Fitting a nanobody to a DUF2493 domain-containing protein

A site rich in arginine, lysine and glycine poses a mixed chemical problem. Its charged groups and exposed backbone are comfortable in water, so a binder must compensate for the water it displaces while also fitting the nonpolar side chains nearby. The target here, a DUF2493 domain-containing protein from Haliscomenobacter, presents such a site across several loops and adjoining helices. The binder is a nanobody (VHH) of 121 residues.

Target sequence: MKLLITGSRRATAQDYAGLVAAIQKYAPQASEILHGGAMGADQLAEQYARAQGLPVTVIRPDYTQWPAKVAPLKRNHQLVALADGVIALYKGKRKGGTAYTARLAQDAGKLLVELHDSGEYTPGEQLSMPI

Starting nanobody: QVQLVESGGGSVQAGGSLRLSCAASGYTDDDYAMAWFRQAPGKGDERVAVIYTGSGNTNYADSVKGRFTISQDNAKNTVYLQMNSLKPEDTALYYCASADMDDAPDYYDNWGQGTQVTVSS

Predicted starting complex, target first:
């Protein structure tokens, strides 16, 4: 199972335990970690993969192919296409690039888990098992 | 509503220096991400430098490391790009973008219109 981890720039070490618990509960078969290669939630994804000895795929925005406003969204399409499931880590409101990526996973009928900054977690509106 | 206004562009000979400014208005939080992008004629965009105004952390594209410095003046809500040792390949439209720190990395909510930098040989 390829697991995309995405989320806020504000995600820190304090959010790591909640991320691990969500992976163990909803994606225990995760065998590869995908992320965008940036700060925050992406760093927590890298940390988890290293601790578990899992392979990592990192896709960064391609500014040579896409305008700067669009490149991050196109990269998120690529990541969701590769993923079997998505964990989205929010800090504050459910909005922006994290919400866009979660919507892509929902529309594709893929596993989606949405986490909030209090350590308390509310599952997304739809949750589907990978095939 | 956040608004970004760039200034300080112009023409300079190779080896020269310029300082760009990005003035932000409408922010209620002093902890946001501000980036400089550039678009050269016939080329794609490049994210040149980023500053995270809360922590003061910075990041640079390899093409500009050691030559460009991003900095901030919190009292003026202004971010600067000091460009030294300019080369003809630095010729571009330079524009700033800002983002809420709650949002995903690499995603920017607000964009300036840009300021032209021209470096002649």

Every structure here is computed, so read each effect on binding as a prediction rather than a measurement. Residues are numbered sequentially along each chain, not by an antibody scheme. Each variant is made from the best design so far, called the template, and is compared with it.

At the start, the nanobody's CDR3 loop runs along target Ser8, Arg9 and Arg10, forming backbone hydrogen bonds, and reaches the target helix that carries Pro72, Leu73 and Arg75. From CDR1, Asp29 and Asp31 form salt bridges with target Arg10. Tyr52 of CDR2 rests on target Met39, while framework residues Phe37, Asp45 and Trp111 gather around target Ala68.

With M101L, predicted binding to the target drops. Met101 in CDR3 lies against target Arg9 and Arg10, and its backbone hydrogen-bonds to target Ser8 and Arg10. Leucine keeps these contacts and adds a backbone bond to Arg9. Farther along, the loop gains contacts with target Thr98 and Arg75, but binder Pro105 loses its packing against target Arg9 and Met39. The branched side chain may seat the loop less well than flexible methionine does. Met101 stays.

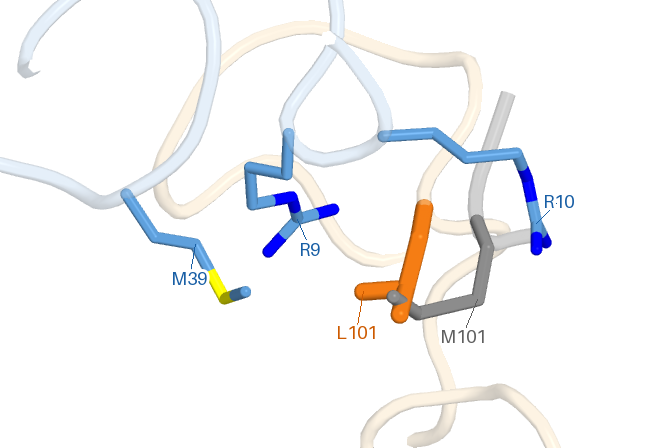
M101L beside target Arg9, Arg10 and Met39, with the old side chain in gray, the new one in orange and target residues in blue. Each close-up shows one of several predicted models, with close polar atoms joined by dashes; only those that persist from model to model count as bonds in the text.

The mutation P105G improves predicted affinity for the target. Pro105 in CDR3 touches target Arg9, Ala38 and Met39. Glycine gives up that packing and makes a backbone hydrogen bond to Arg9, while neighboring binder Asp106 loses contact with target Pro72. Proline restricts the backbone and has no amide hydrogen, whereas glycine allows a wide range of angles, so the loop can plausibly settle more comfortably. This variant becomes the template.

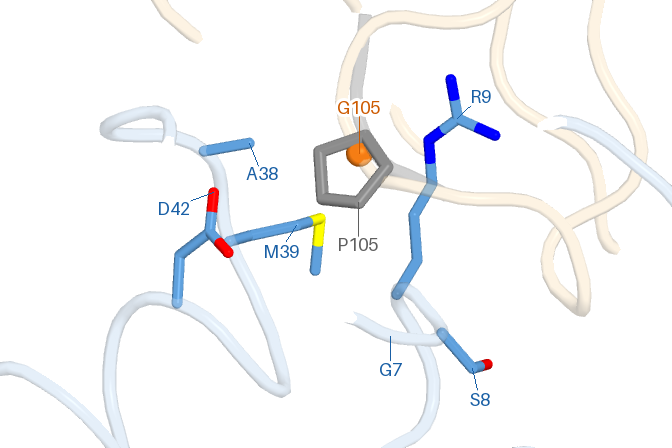
P105G with target Ser8, Arg9, Ala38 and Met39.

In the D106N variant, modeled binding is about as strong as in the template. Asp106 in CDR3 sits against target Pro61 and forms a salt bridge with target Arg75. Asparagine, similar in size but neutral, keeps the packing and hydrogen-bonds to the same arginine. Binder Asp103 gains hydrogen bonds to target Arg9 and Thr98, and binder Ala104 loses contact with target Gly97. A negative charge at 106 appears dispensable, but the template is unchanged.

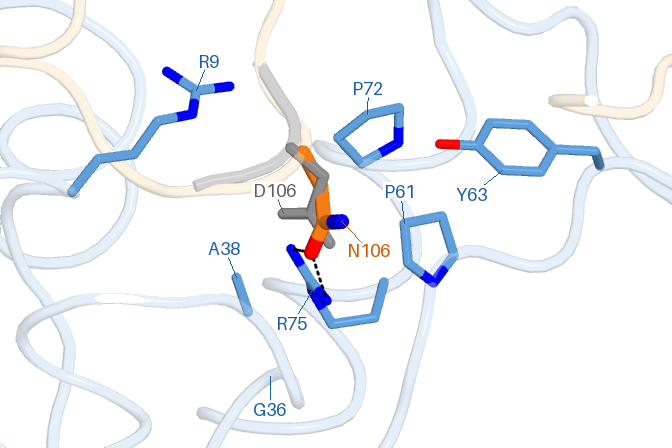
D106N with target Pro61, Pro72 and Arg75.

The D102E+D103E variant shows essentially unchanged binding in the prediction. Both CDR3 side chains grow by one carbon and remain acidic. Glu102 keeps its contacts with target Ser8 and Lys91 but loses the salt bridge to target Arg10. Glu103 still meets target Arg9 and Gly96 and adds a hydrogen bond to the backbone of target Gly97. Loss and gain may offset each other, or both may matter little. Neither mutation is carried forward.

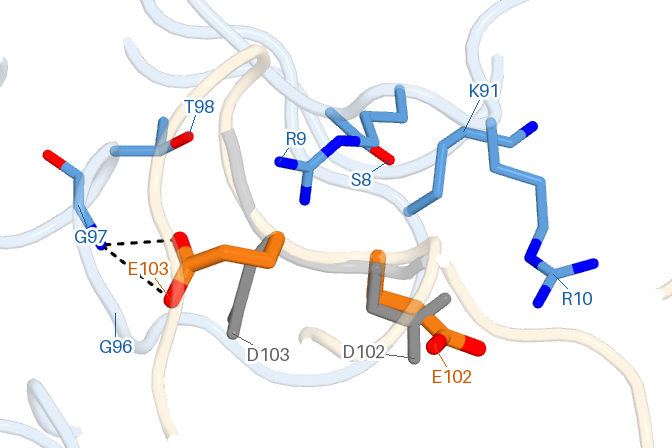
D102E+D103E with target Arg9, Arg10, Lys91 and Gly97.

Y52K in the binder weakens predicted binding. Lysine at this CDR2 position still touches target Met39, as tyrosine does, but binder Met101 loses its own contact with that residue. An aromatic ring offers methionine a broad face that a thin lysine chain probably cannot replace, and a positive charge may be unwelcome near so basic a site. Tyr52 is retained.

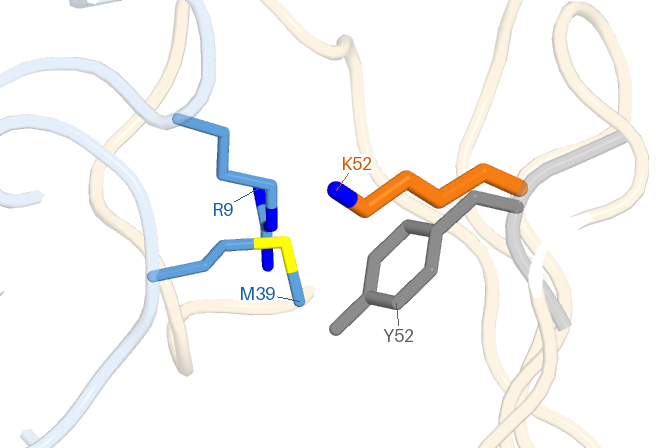
Y52K with target Arg9 and Met39.

Given G105Y, computed binding falls sharply. Tyrosine preserves the backbone hydrogen bond from this CDR3 position to target Arg9 and adds packing against target Ala38, so the contacts alone do not explain the loss. One possibility is that the loop adopts a shape here that is easy for glycine and costly for a bulky residue. The template keeps Gly105.

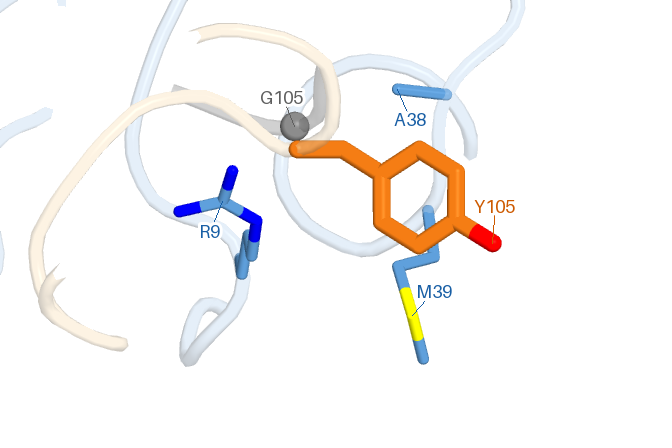
G105Y with target Arg9, Ala38 and Met39.

The mutation Y107H leaves predicted affinity about where it is. Tyr107 in CDR3 lies against target Pro72, Leu73 and Gly97, hydrogen-bonds to target Asn76, and bonds through its backbone to target Arg9. The smaller histidine ring keeps all of this except the Leu73 contact, and binder Met101 slips away from target Met39. One polar aromatic ring seems able to stand in for another here. The template remains the same.

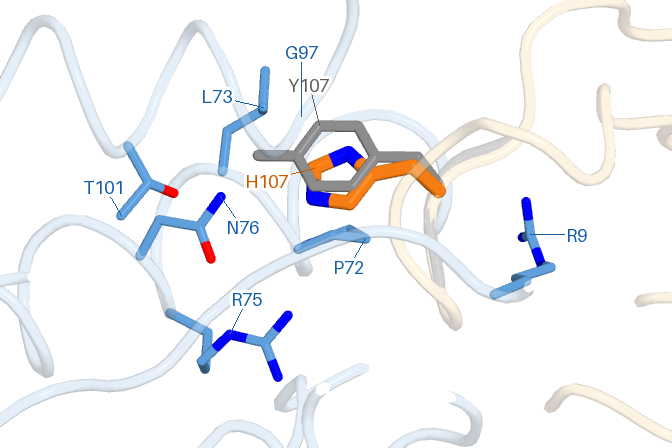
Y107H with target Pro72, Leu73, Asn76 and Gly97.

In the G105H variant, binding is predicted to be weaker than in the template. Histidine keeps glycine's backbone bond to target Arg9 and adds no contact of its own. Nearby, binder Asp103 gains a hydrogen bond to the backbone of target Thr98, and binder Ala104 loses its packing against target Gly97. Since histidine and tyrosine both keep the Arg9 bond, glycine's advantage over them more likely comes from its small size or flexibility. Gly105 stays.

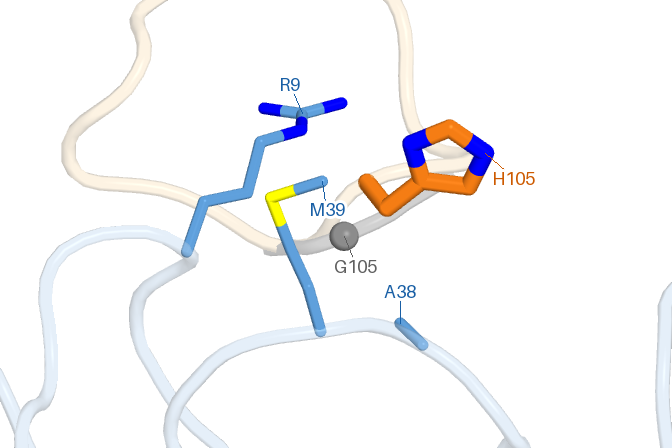
G105H with target Arg9, Ala38 and Met39.

The A99W variant shows greatly reduced binding in the model. Ala99, near the base of CDR3, only grazes target Arg9, whereas tryptophan packs against it. Binder Asp103 and Ala104 gain hydrogen bonds to target Thr98, and Ala104 loses contact with target Gly97. These changes do not account for so large a drop. The indole may crowd the base of the loop, a reminder that added contact need not mean a better fit. Ala99 is kept.

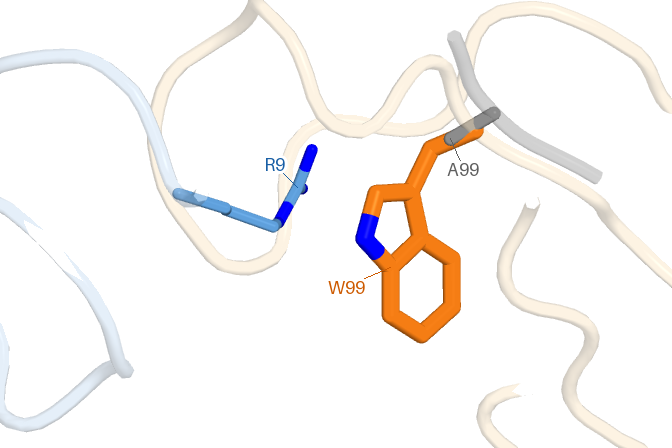
A99W with target Arg9.

Y107F in the binder strengthens predicted binding. Removing the hydroxyl removes the hydrogen bond to target Asn76, but the ring now packs against that residue while still touching target Pro72, Leu73 and Gly97. The backbone bond to target Arg9 persists, and binder Asp106 regains contact with Pro72. A hydroxyl must shed water to enter an interface, and its hydrogen bond here may not have repaid that cost. The template now carries P105G+Y107F.

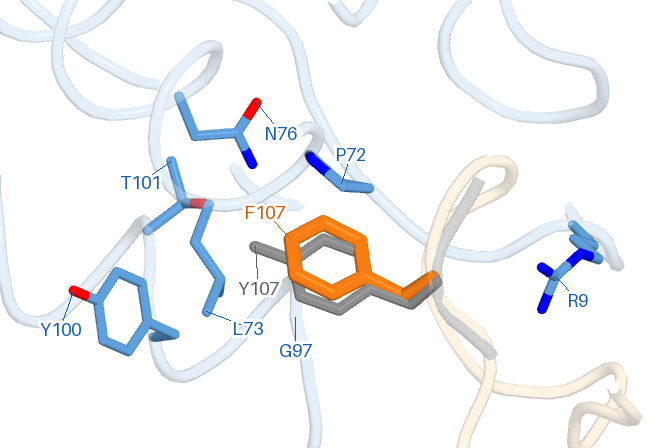
Y107F with target Pro72, Leu73, Asn76 and Gly97.

With A104M, predicted binding stays about level. Methionine at this CDR3 position keeps alanine's backbone bond to target Arg9 and its contact with target Gly97, and also reaches target Asn76. Binder Asp103 gains a hydrogen bond to target Thr98. However, binder Phe107 loses target Pro72 and Asn76, and binder Asp106 also loses Pro72. The longer side chain seems to gain its contact at its neighbors' expense, and it is not adopted.

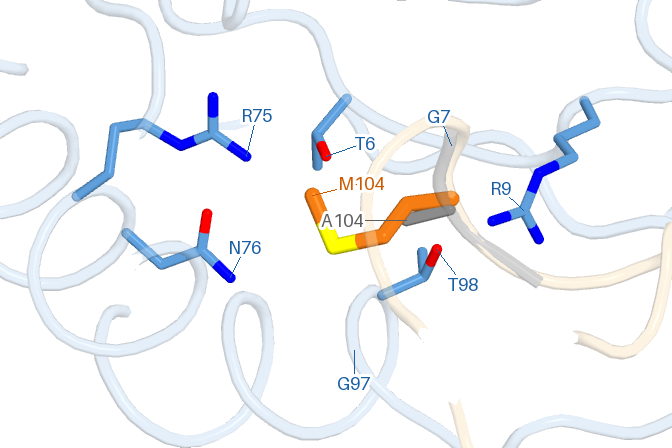
A104M with target Arg9, Asn76, Gly97 and Thr98.

The mutation F107L lowers expected affinity. Leucine retains the backbone bond to target Arg9 and still touches target Pro72, Leu73 and Gly97, but it no longer reaches target Asn76, and binder Asp106 loses Pro72. Nonpolar character alone is apparently not enough. All three rings tried here engage Asn76 in some way, which suggests that a flat side chain with sufficient reach suits this face of the helix. Phe107 remains.

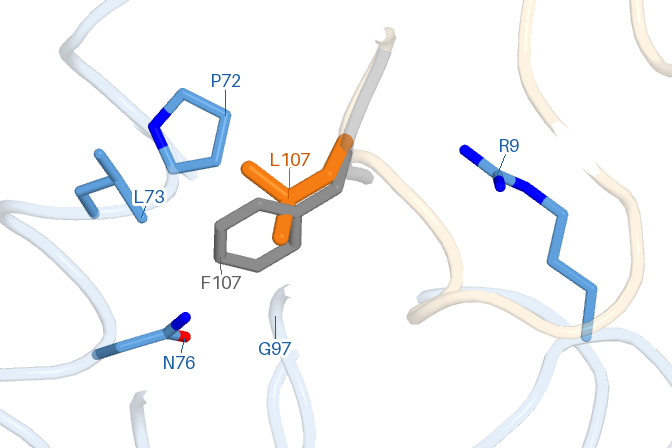
F107L with target Pro72, Leu73, Asn76 and Gly97.

In the D103Q+D106Q variant, modeled binding is stronger than in the template. Two acidic CDR3 residues become longer, neutral amides. Gln103 keeps the hydrogen bonds to the backbones of target Arg9 and Gly97 but stops packing against target Gly96. Gln106 trades the salt bridge with target Arg75 for a hydrogen bond and reaches the backbone of target Gly36 with another. It packs against target Ala38 and Pro61, where aspartate met Pro61 and Pro72.

The surroundings adjust too. Binder Ala33 now touches target Arg9, binder Asp100 forms a salt bridge with target Arg10, and binder Asp100 and Gly105 lose their backbone bonds to Arg9. Glutamine can both donate and accept hydrogen bonds, which may suit the exposed backbone of these loops, but neither mutation is tested alone, so the credit belongs to the pair. Both enter the template.

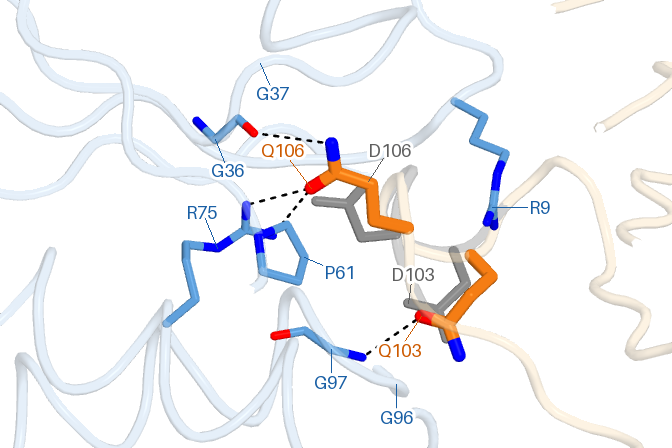
D103Q+D106Q with target Arg9, Gly36, Pro61, Arg75 and Gly97.

The D31L variant shows far weaker predicted binding. Asp31 in CDR1 forms a salt bridge with target Arg10, which leucine, similar in shape but nonpolar, cannot make. The variant cannot be placed reliably on the target, so its new contacts are unknown. A reasonable inference is that the charge pair helps hold the nanobody in position. Asp31 stays.

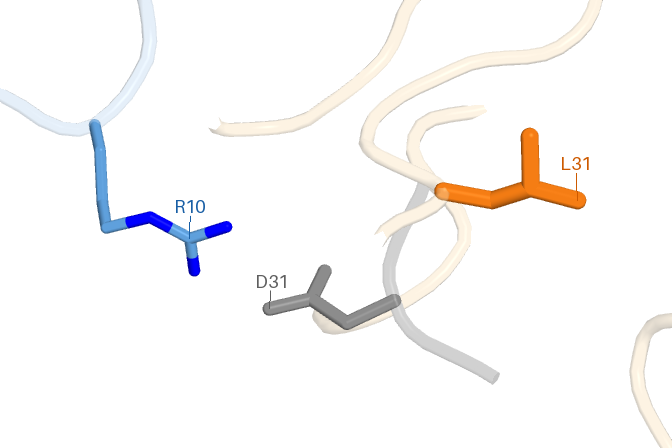
D31L near target Arg10, with the variant laid onto the template's pose.

D31L+Y108L in the binder greatly weakens predicted binding. The salt bridge to target Arg10 is again removed, now together with the ring of CDR3 Tyr108, which only brushes target Arg9. The modeled arrangement is again too uncertain to interpret. Because D31L alone causes a large drop, this says little about Y108L except that it does not rescue the loss. Neither mutation is kept.

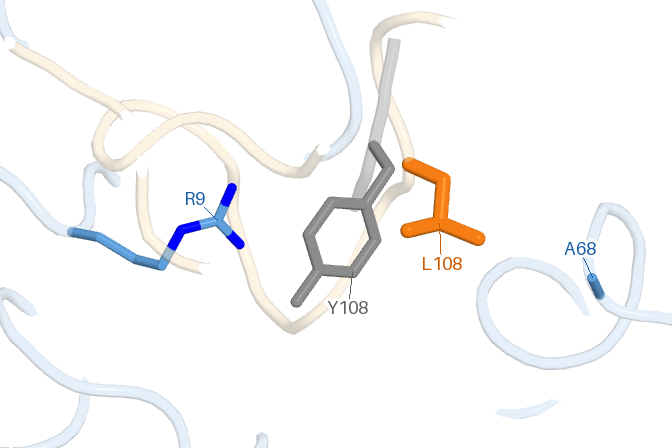
Y108L with target Arg9 and Ala68.

The best design overall carries D103Q+P105G+D106Q+Y107F, all in CDR3. It is predicted to bind far better than the starting nanobody, and its interface is modeled with confidence.

Final nanobody: QVQLVESGGGSVQAGGSLRLSCAASGYTDDDYAMAWFRQAPGKGDERVAVIYTGSGNTNYADSVKGRFTISQDNAKNTVYLQMNSLKPEDTALYYCASADMDQAGQFYDNWGQGTQVTVSS

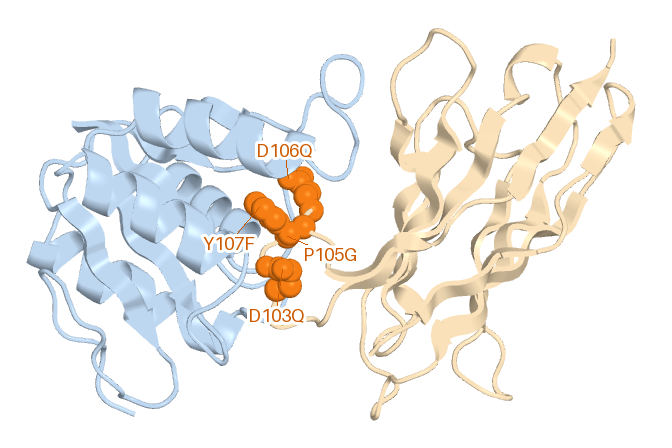
The whole final complex, with the target in pale blue, the binder in pale orange and the side chains that differ from the start as orange spheres.

For this target, the predictions favor a CDR3 whose backbone hydrogen-bonds along target Ser8, Arg9 and Arg10, with acidic side chains gathered around Arg10. Binder Asp31, Asp100 and Asp102 supply that charge, and the evidence is strongest for Asp31. Acids are not needed everywhere on this basic site: at binder positions 103 and 106, a pair of glutamines that bond to the target backbone is preferred.

The predictions also favor glycine at binder position 105, a nonpolar aromatic ring at 107 against the target helix, methionine over leucine at 101, and tyrosine over lysine at 52 beside target Met39. Framework Phe37, Asp45 and Trp111 keep their contacts around target Ala68, though no variant tests them. The changes to avoid in the binder are bulky rings at 99 or 105, leucine in place of Phe107, and a nonpolar replacement for Asp31.